The target is the mitochondrial import inner membrane translocase subunit from Trichoderma, and the binder is a 92-residue minibinder.

Target sequence: MDMLTSAEQRTLEQRMQKRQVKEFVGAFGGLTEHCFVSCVDDFTSKSLSSKETGCLNRCVLKWMATQRRVSERFQEHNAQITQQMQK
Starting binder sequence: MDEEFEKELRELYLFFNALKHLQNVVVEPAEKSEGDKSLYVIILKEIKKNYDFLIKKAKELLEKYNDEEVKEILEKMEKRREEVEEVLKKLS

In silico complex, binder last:
């Protein structure tokens, strides 16, 4: 019987934990599901580590910045179209 | 101590603490923003829905084990959900 190395066992446990997080937050939507699956990785504790809270902060801020850039790009594109139509 | 109970309680705390963190990050800029608030409203409504899900899970766990710590976290979840609802009223 082939035994997993410690690294292989840790990798398998992490994949199972990530799947469990996804199943638990499956009713969550959008941003919160994405950020929790990406950032929460220590299920042996009731509290978040500073690494996990930092990850959540960056995840939320990145999403908000992306949404604002998309809005700005649409406004820039519309202005370019309007300029071309006036030629 | 039931291993299944301890795992479920740990998950409730973990995700409740994650939601509290997101709520804390979002509420201050949502209330202070002078521009379009629609993005903050979307996020806060999502957080409220997630509290509803956690509250449901906490009630299921409380029914199964009738544990005082579960009752305590459930009350905190309900208070946090109410705080999100109050912020949403201010933004409307």
């Amino acid at each position: 019987m082939d035994m997993l190395t410690s690294a292989e066992q840790r990798t398998l446990e992490q994949r199972m934990q990530k799947r469990q997080v996804k199943e638990f937050v499956g009713a969550f939507g959008g941003l919160t599901e994405h950020c929790f699956v990406s950032c929460v990785d220590d299920f042996t504790s009731k509290s978040l580590s500073s690494k996990e809270t930092g990850c959540l902060n960056r995840c939320v801020l990145k999403w908000m910045a992306t949404q604002r850039r998309v809005s700005e790009r649409f406004q820039e594109h519309n202005a370019q179209i309007t300029q071309q139509m006036q030629k | 101590m039931d291993e299944e109970f301890e795992k479920e309680l740990r998950e409730l705390y973990l995700f409740f603490n994650a939601l509290k963190h997101l709520q804390n990050v979002v509420v201050e800029p949502a209330e202070k923003s002078e521009g379009d608030k629609s993005l903050y409203v979307i996020i806060l409504k999502e957080i409220k829905k997630n509290y509803d899900f956690l509250i449901k899970k906490a009630k299921e766990l409380l029914e199964k084990y009738n544990d005082e710590e579960v009752k305590e976290i459930l009350e905190k979840m309900e208070k946090r959900r109410e705080e999100v609802e109050e912020v949403l009223k201010k933004l409307s």

The structures and the binding outcomes below are all computed by a structural model; they are plausible expectations, and none has been tested by experiment.

The first step combines L19W and L39F. In the starting design, L19 on the binder's first helix rests against target F36, while L39 on the second helix covers target W63, M64 and Q67. With L19W+L39F installed, the binder is predicted to prove far inferior to the starting design, which remains the current lead. The model finds no reliable placement for the altered complex, so there are no new contacts to read. A likely reason is size: both changes put a bulkier ring where a leucine already fits.

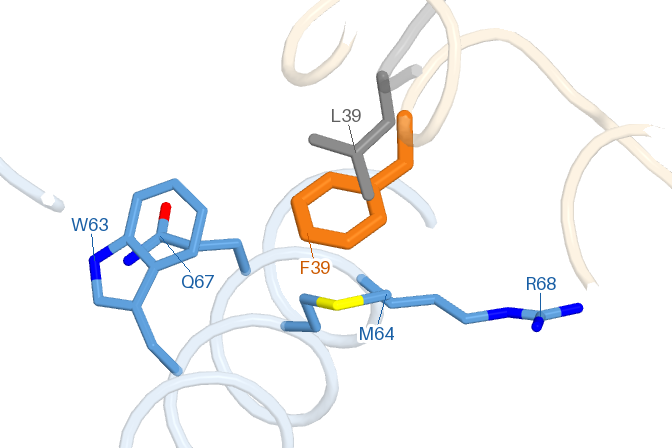
Close-up of L39F, with the old side chain in gray, the new one in orange and target residues W63, M64, Q67 and R68 in blue. Only one of the repeated predictions is pictured each time, with dashes for its possible hydrogen bonds; the description keeps to bonds found in a majority of the models.

A step then tests L22W+K57V. Binder L22, on helix 1, sits against target T32 and F36; K57, on helix 2, lies along target F24. L22W+K57V on the binder: predicted binding is down sharply vs. the current lead, which stays in place. Again the model settles on no dependable pose. Tryptophan is much larger than leucine and may not fit beside F36, though the two changes are not separated here.

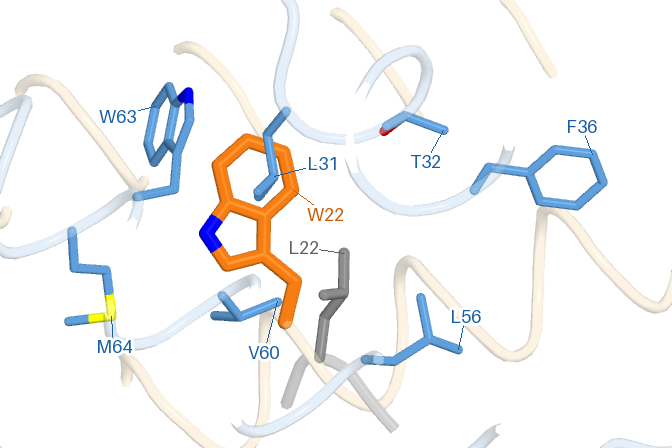
Close-up of L22W beside target residues L31, T32, F36, L56, V60, W63 and M64.

Three changes come together next: Y13Q, L19W and E46H. Y13 packs against target K46 and L19 against F36. On helix 2, E46 touches target G29, G30 and T32, and its side chain hydrogen-bonds to the backbone of G30, L31 and T32. Here Y13Q+L19W+E46H is expected to lower binding by a large margin, and the current lead is retained. No trustworthy interface emerges. L19W recurs from the first step, which makes it a suspect, but neither step tests it alone.

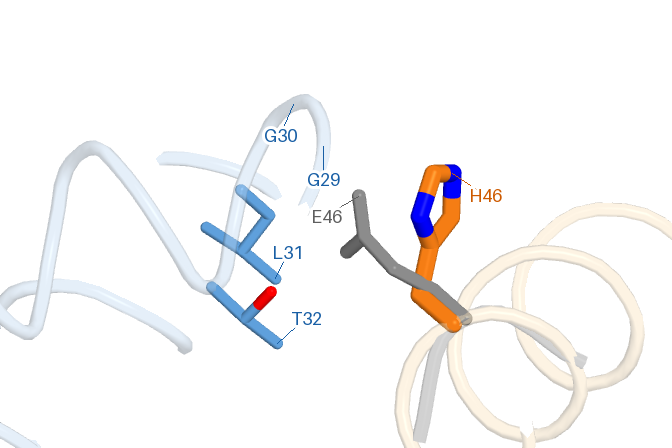
Close-up of E46H, laid onto the earlier design's pose, near target residues G29, G30, L31 and T32.

The following step makes three changes on helix 1: K7D, E11L and N17V. K7 only grazes target Q20 and E11 only grazes F24, whereas the N17 side chain hydrogen-bonds to the backbone of target K46. Once the K7D+E11L+N17V variant is adopted, the binder is predicted to bind the target far more loosely, so the current lead does not change. The pose is unresolved. One plausible cost is at position 17, since valine's side chain cannot form a hydrogen bond.

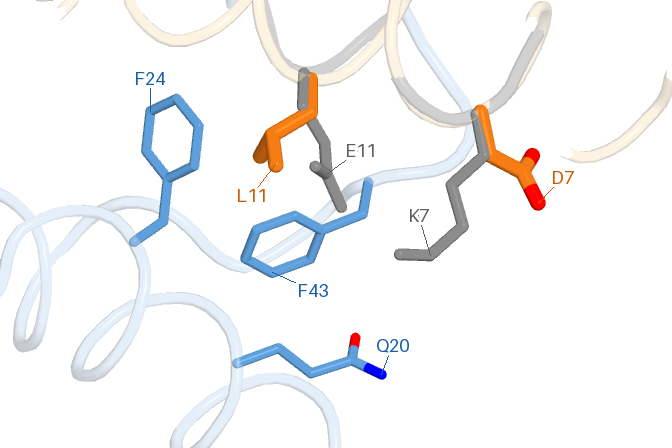
Close-up of E11L and K7D, laid onto the earlier design's pose, with target residues Q20, F24 and F43.

Position 17 changes again in N17K+F53Y. N17 still holds the backbone of target K46, and F53 on helix 2 packs among target F24, A27 and F28. With N17K+F53Y installed, the binder is expected to prove inferior, and the current lead stands. The model offers no firm placement. Lysine brings a positive charge close to the target's own K46, which may be unfavorable; the effect of the added tyrosine hydroxyl cannot be told apart from it.

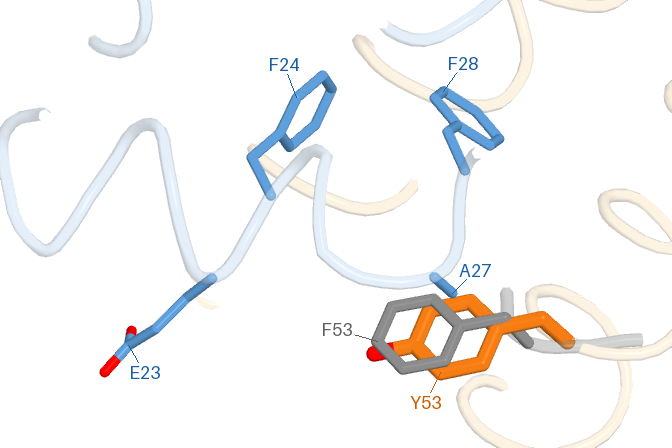
Close-up of F53Y among target residues E23, F24, A27 and F28.

E11L returns, this time with N50D. E11 barely reaches target F24, while N50 on helix 2 packs on F28 and hydrogen-bonds to T32. E11L+N50D on the binder: predicted binding is up vs. the current lead, and both changes are carried forward. L11 now packs on target Q20, V21, F24 and F43, while D50 keeps F28 and the T32 hydrogen bond and also packs on T32. E46 gives up some contact with G30 and T32. The gain probably owes something to a greasy side chain replacing a charged one beside V21 and F24, although N50D may contribute too.

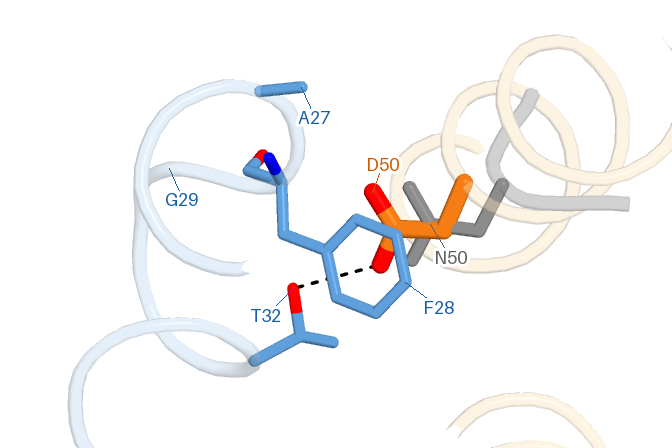
Close-up of N50D with target residues A27, F28, G29 and T32.

The next step joins E8F, H21E and V25M, all on helix 1. E8 hydrogen-bonds to target Q20 and packs on F24, H21 packs on T53, and V25 lies near N57 and V60 with little real contact. Here E8F+H21E+V25M is predicted to lower binding greatly, and the current lead holds. No confident arrangement is found for the new side chains. E8F removes a group able to pair with Q20, a possible but unisolated cause.

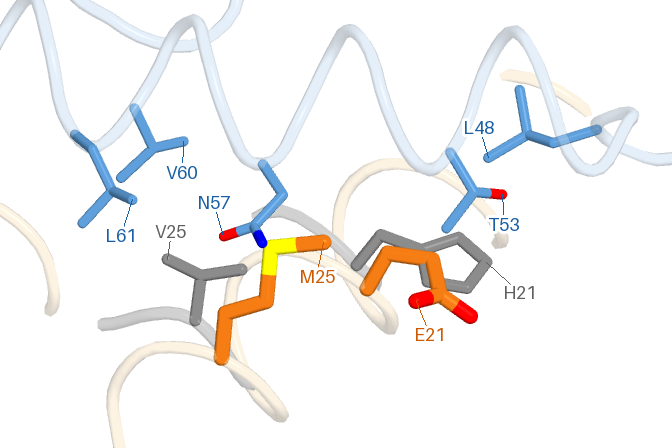
Close-up of H21E and V25M near target residues L48, T53, N57, V60 and L61.

E8 is altered once more in E8N+Y40W. E8 has the same Q20 hydrogen bond and F24 contact; Y40, on helix 2, packs on target M64 and hydrogen-bonds to R68. Once the E8N+Y40W variant is adopted, the binder is expected to bind the target more loosely, and the current lead remains. N8 has no steady contact with the target. W40 keeps M64 but not the R68 hydrogen bond. Asparagine is shorter than glutamate, which may explain the lost reach at position 8; how much each change costs is unclear.

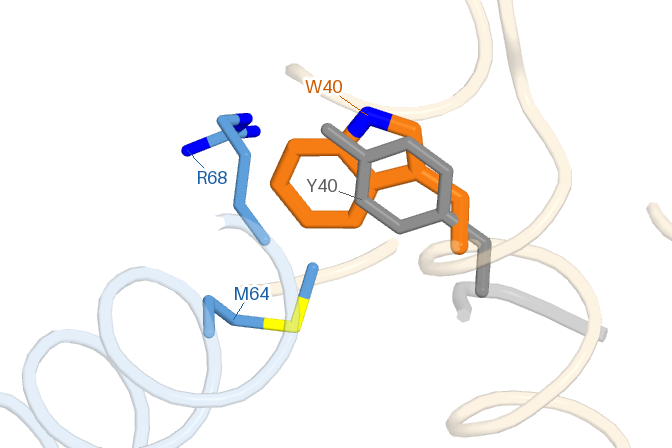
Close-up of Y40W beside target residues M64 and R68.

A single change follows, L14K. L14 on helix 1 packs on target V40, F43 and L48, at the edge of the target's loop. With L14K installed, the binder is predicted to prove superior, and K14 becomes part of the current lead. K14 keeps all three packing contacts, adds hydrogen bonds to the backbone of D42 and S47, and forms a salt bridge with E52. Because nothing else changes, the predicted gain belongs to this substitution. The likely reason is charge: lysine's positive end meets the negative E52.

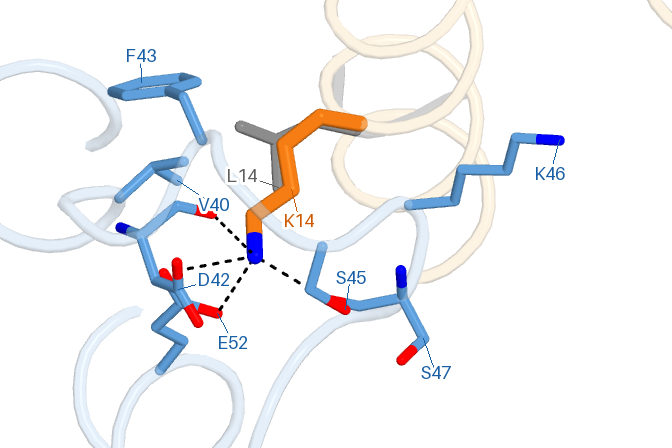
Close-up of L14K with target residues V40, D42, F43, S45, K46, S47 and E52.

That position is revisited in L12I+K14F. L12 packs on target F24; K14 has the contacts just described, including the salt bridge with E52. L12I+K14F on the binder: predicted binding is down steeply vs. the current lead, which is kept. The model cannot place the variant convincingly. Phenylalanine carries no charge, so it cannot replace the E52 salt bridge, a probable part of the loss.

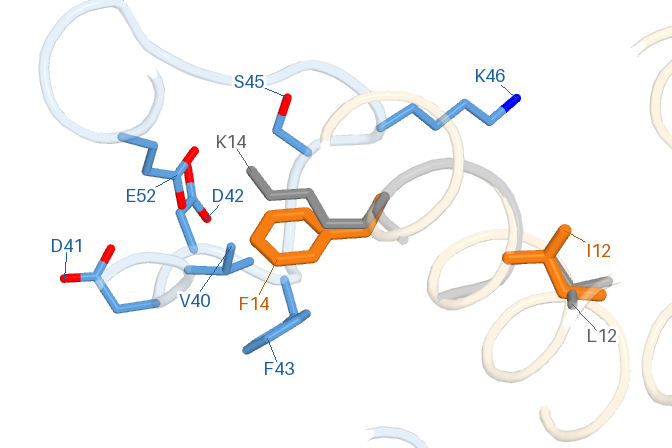
Close-up of K14F and L12I, laid onto the earlier design's pose, with target residues V40, D41, D42, F43, S45, K46 and E52.

A step then pairs F15Y with L54A. F15 on helix 1 packs on target F24, V25, F28, F36 and F43, and L54 on helix 2 packs on F24 and F28. Here F15Y+L54A is expected to lower binding by a wide margin, so the current lead persists. Y15 retains only F24 and F36, and A54 has no steady contact. Alanine is probably too small to fill leucine's place against the two phenylalanines, though F15Y may share the blame.

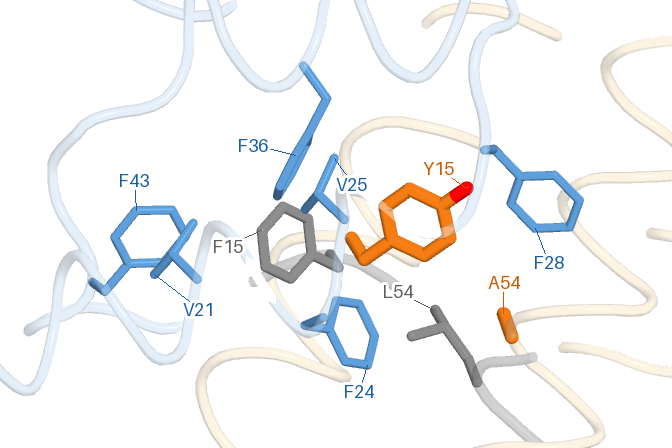
Close-up of F15Y and L54A among target residues V21, F24, V25, F28, F36 and F43.

F53Y reappears, now beside E46A. E46 packs on target G30 and hydrogen-bonds to the backbone of L31 and T32; F53 packs on F24 and A27. Once the E46A+F53Y variant is adopted, the binder is predicted to bind the target more loosely, and the current lead is unchanged. A46 hardly reaches T32. Y53 hydrogen-bonds to the backbone of F24 and packs on A27 and F28. Alanine cannot make E46's side-chain hydrogen bonds, which may outweigh what tyrosine gains.

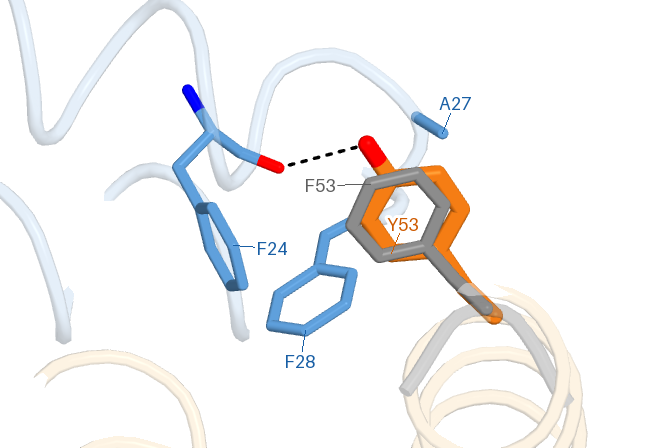
Close-up of F53Y with target residues F24, A27 and F28.

The same glutamate changes differently in L22I+E46Q. L22 packs on target F36 and L56, and E46 has the G30 contact and the two backbone hydrogen bonds. With L22I+E46Q installed, the binder is expected to prove superior, and both changes join the current lead. I22 touches T32, F36, L56 and V60. Q46 packs on G29 and no longer shows the hydrogen bonds. The broader greasy contact of I22 may explain the gain, and E46's hydrogen bonds look dispensable, at least in this pairing.

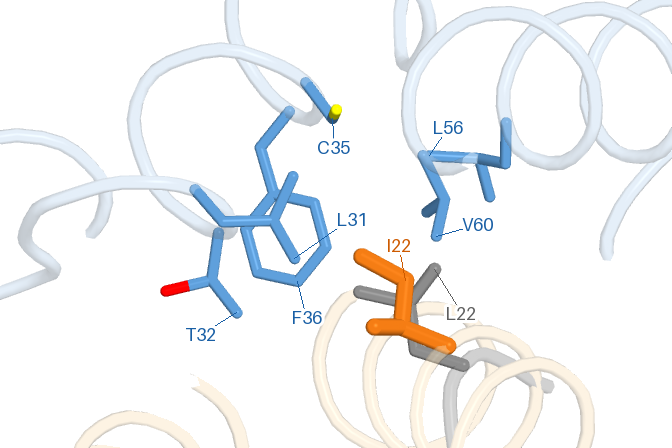
Close-up of L22I among target residues L31, T32, C35, F36, L56 and V60.

Two leucines become phenylalanines in L11F+L54F. L11 packs on target Q20, F24 and F43, and L54 packs on F24 and F28. L11F+L54F on the binder: predicted binding is down heavily vs. the current lead, which stays. F11 touches Q17, Q20 and F43 but not F24, and F54 keeps F24 but not F28. Elsewhere, L12 loses F24 and F15 loses F28. The larger rings seem to disturb packing around F24 and F28.

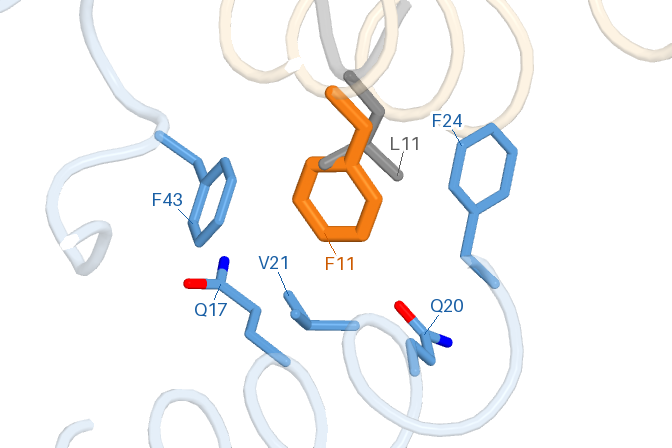
Close-up of L11F with target residues Q17, Q20, V21, F24 and F43.

Three positions change in K7R+H21V+I43H. K7 merely skims target E13 and Q20. H21 packs on L48, T53, L56 and N57 and hydrogen-bonds to N57. I43 on helix 2 packs on L31, W63 and M64. Here K7R+H21V+I43H is predicted to raise binding, and all three enter the current lead. R7 forms a salt bridge with E13, hydrogen-bonds to Q20 and packs on M16 and Q17. V21 keeps only L56, and H43 keeps L31 and M64. The new opposite-charge pairing at E13 is the likeliest benefit, but no variant isolates it.

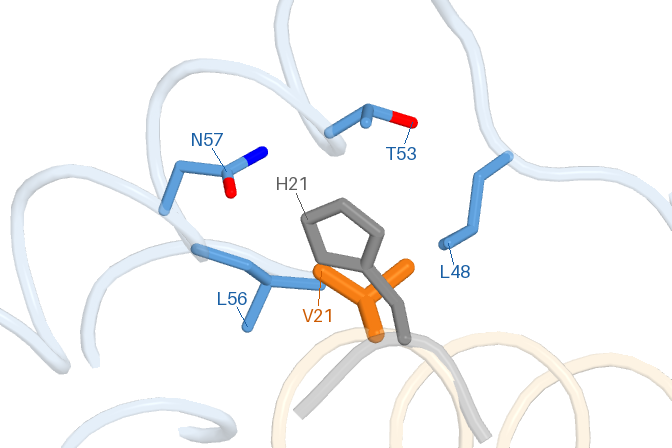
Close-up of H21V with target residues L48, T53, L56 and N57.

The next pair is P29H+D50E. P29, near the end of helix 1, only brushes target M64; D50 packs on F28 and T32 and hydrogen-bonds to T32. Once the P29H+D50E variant is adopted, the binder is expected to bind the target about as before, so the current lead is not replaced. H29 packs on L61 and M64. E50 packs on V25, T32 and F36 and hydrogen-bonds to the backbone of G26 and A27. These added contacts bring no predicted gain, perhaps because L11, A18 and F53 each lose one.

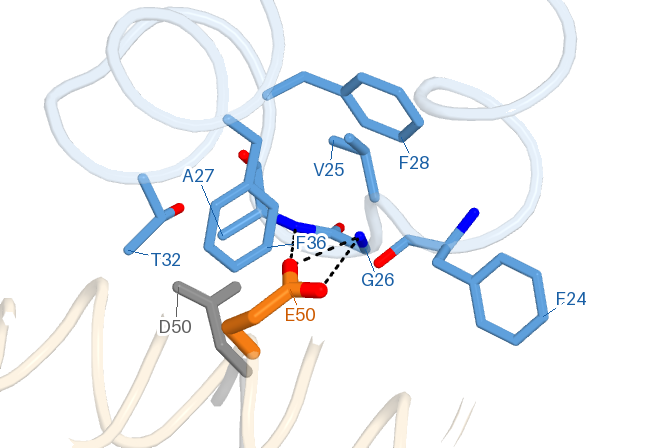
Close-up of D50E with target residues F24, V25, G26, A27, F28, T32 and F36.

F15A+H43D follows. F15 packs on target F24, V25, F28, F36 and F43, and H43 packs on L31 and M64. With F15A+H43D installed, the binder is predicted to prove roughly equivalent, and the current lead is retained. A15 still touches F24, F28 and F36; D43 packs on L31 and hydrogen-bonds to W63. It is surprising that so large a cut at position 15 costs so little, and the contacts do not fully explain it.

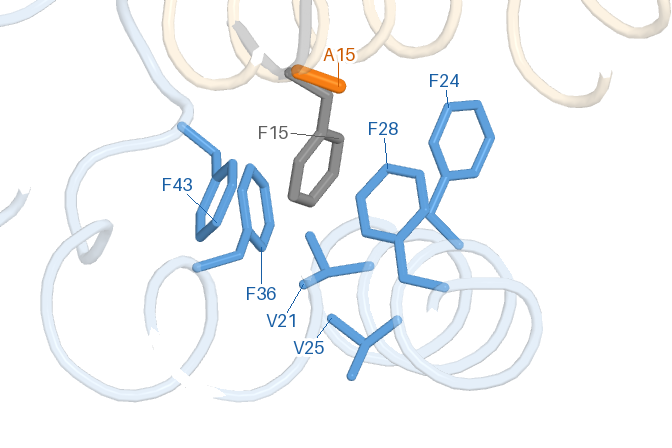
Close-up of F15A with target residues V21, F24, V25, F28, F36 and F43.

L9W+D50Y changes one residue on each of the first two helices. L9 packs on target K46, and D50 has its F28 and T32 contacts with the T32 hydrogen bond. L9W+D50Y on the binder: predicted binding is far down vs. the current lead, which stands. W9 scarcely meets K46. Y50 still packs on F28 and T32 and hydrogen-bonds to the backbone of V25 and G29, yet R7 loses M16 and F15 loses F28. Bulk is a plausible culprit, as both new side chains are much larger.

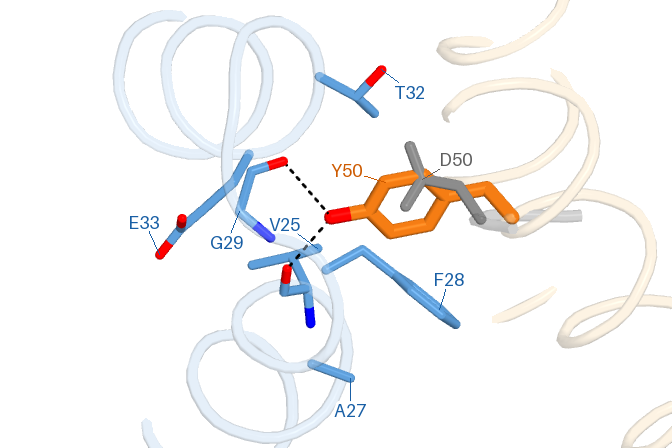
Close-up of D50Y with target residues V25, A27, F28, G29, T32 and E33.

L39Y+L54M alters two helix 2 leucines. L39 packs on target Q67, and L54 packs on F24 and F28. Here L39Y+L54M is expected to keep binding about steady, so neither change is adopted. Y39 packs on R68 and S71 instead of Q67, and M54 keeps both phenylalanines. Methionine is greasy and similar in size to leucine, which fits the small effect.

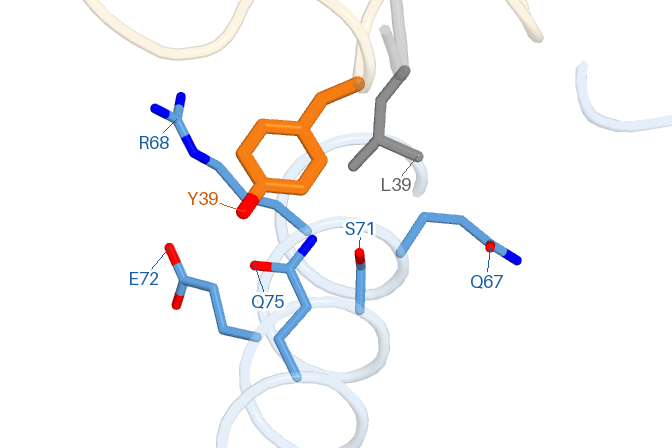
Close-up of L39Y with target residues Q67, R68, S71, E72 and Q75.

The best design overall is therefore the one carrying K7R, E11L, L14K, H21V, L22I, I43H, E46Q and N50D, and it is predicted to bind far better than the starting design.

Final binder sequence: MDEEFERELRLLYKFFNALKVIQNVVVEPAEKSEGDKSLYVIHLKQIKKDYDFLIKKAKELLEKYNDEEVKEILEKMEKRREEVEEVLKKLS

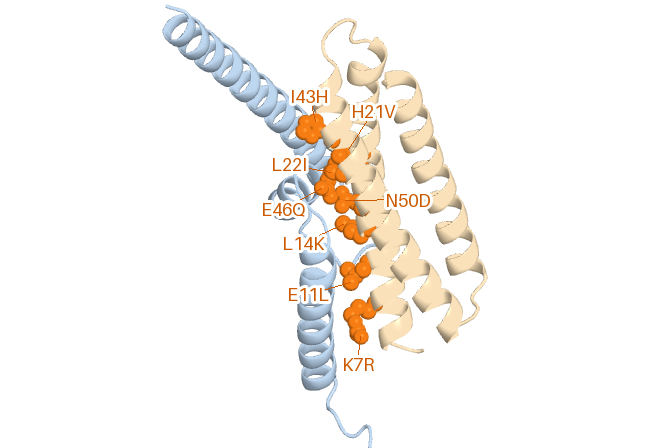
The whole final complex, with the target in pale blue, the binder in pale orange and the side chains that differ from the start as orange spheres.

The predictions favor a binder whose first two helices set medium-sized greasy side chains against the target's F24, F28 and F36. Leucine at 11, isoleucine at 22, phenylalanine at 53 and leucine at 54 do this in the final design. Methionine at 54 appears tolerable, whereas alanine and phenylalanine there appear only in losing pairs. Larger rings at 11, 19 and 22 also coincide with losses, as does F53Y twice, always in company. Position 15 looks more forgiving, since alanine was roughly neutral there alongside H43D.

Around this core, charge should match the target. Lysine at 14, facing E52, is the clearest lesson because it was tested alone. Arginine at 7, facing E13, is promising but arrived with two other changes. Asparagine at 17 is worth keeping for the K46 backbone, as both replacements tried there sat in losing sets. A short polar side chain suits position 50, next to T32: aspartate serves well, glutamate seems tolerable and tyrosine looks risky. Glutamate at 8 also seems best left alone.

Position 46 accepts glutamine, while alanine and histidine there came only with losses. Position 43 tolerates varied side chains. Above all, the predictions advise against adding bulk to places already filled, and against counting contacts gained without checking those lost nearby.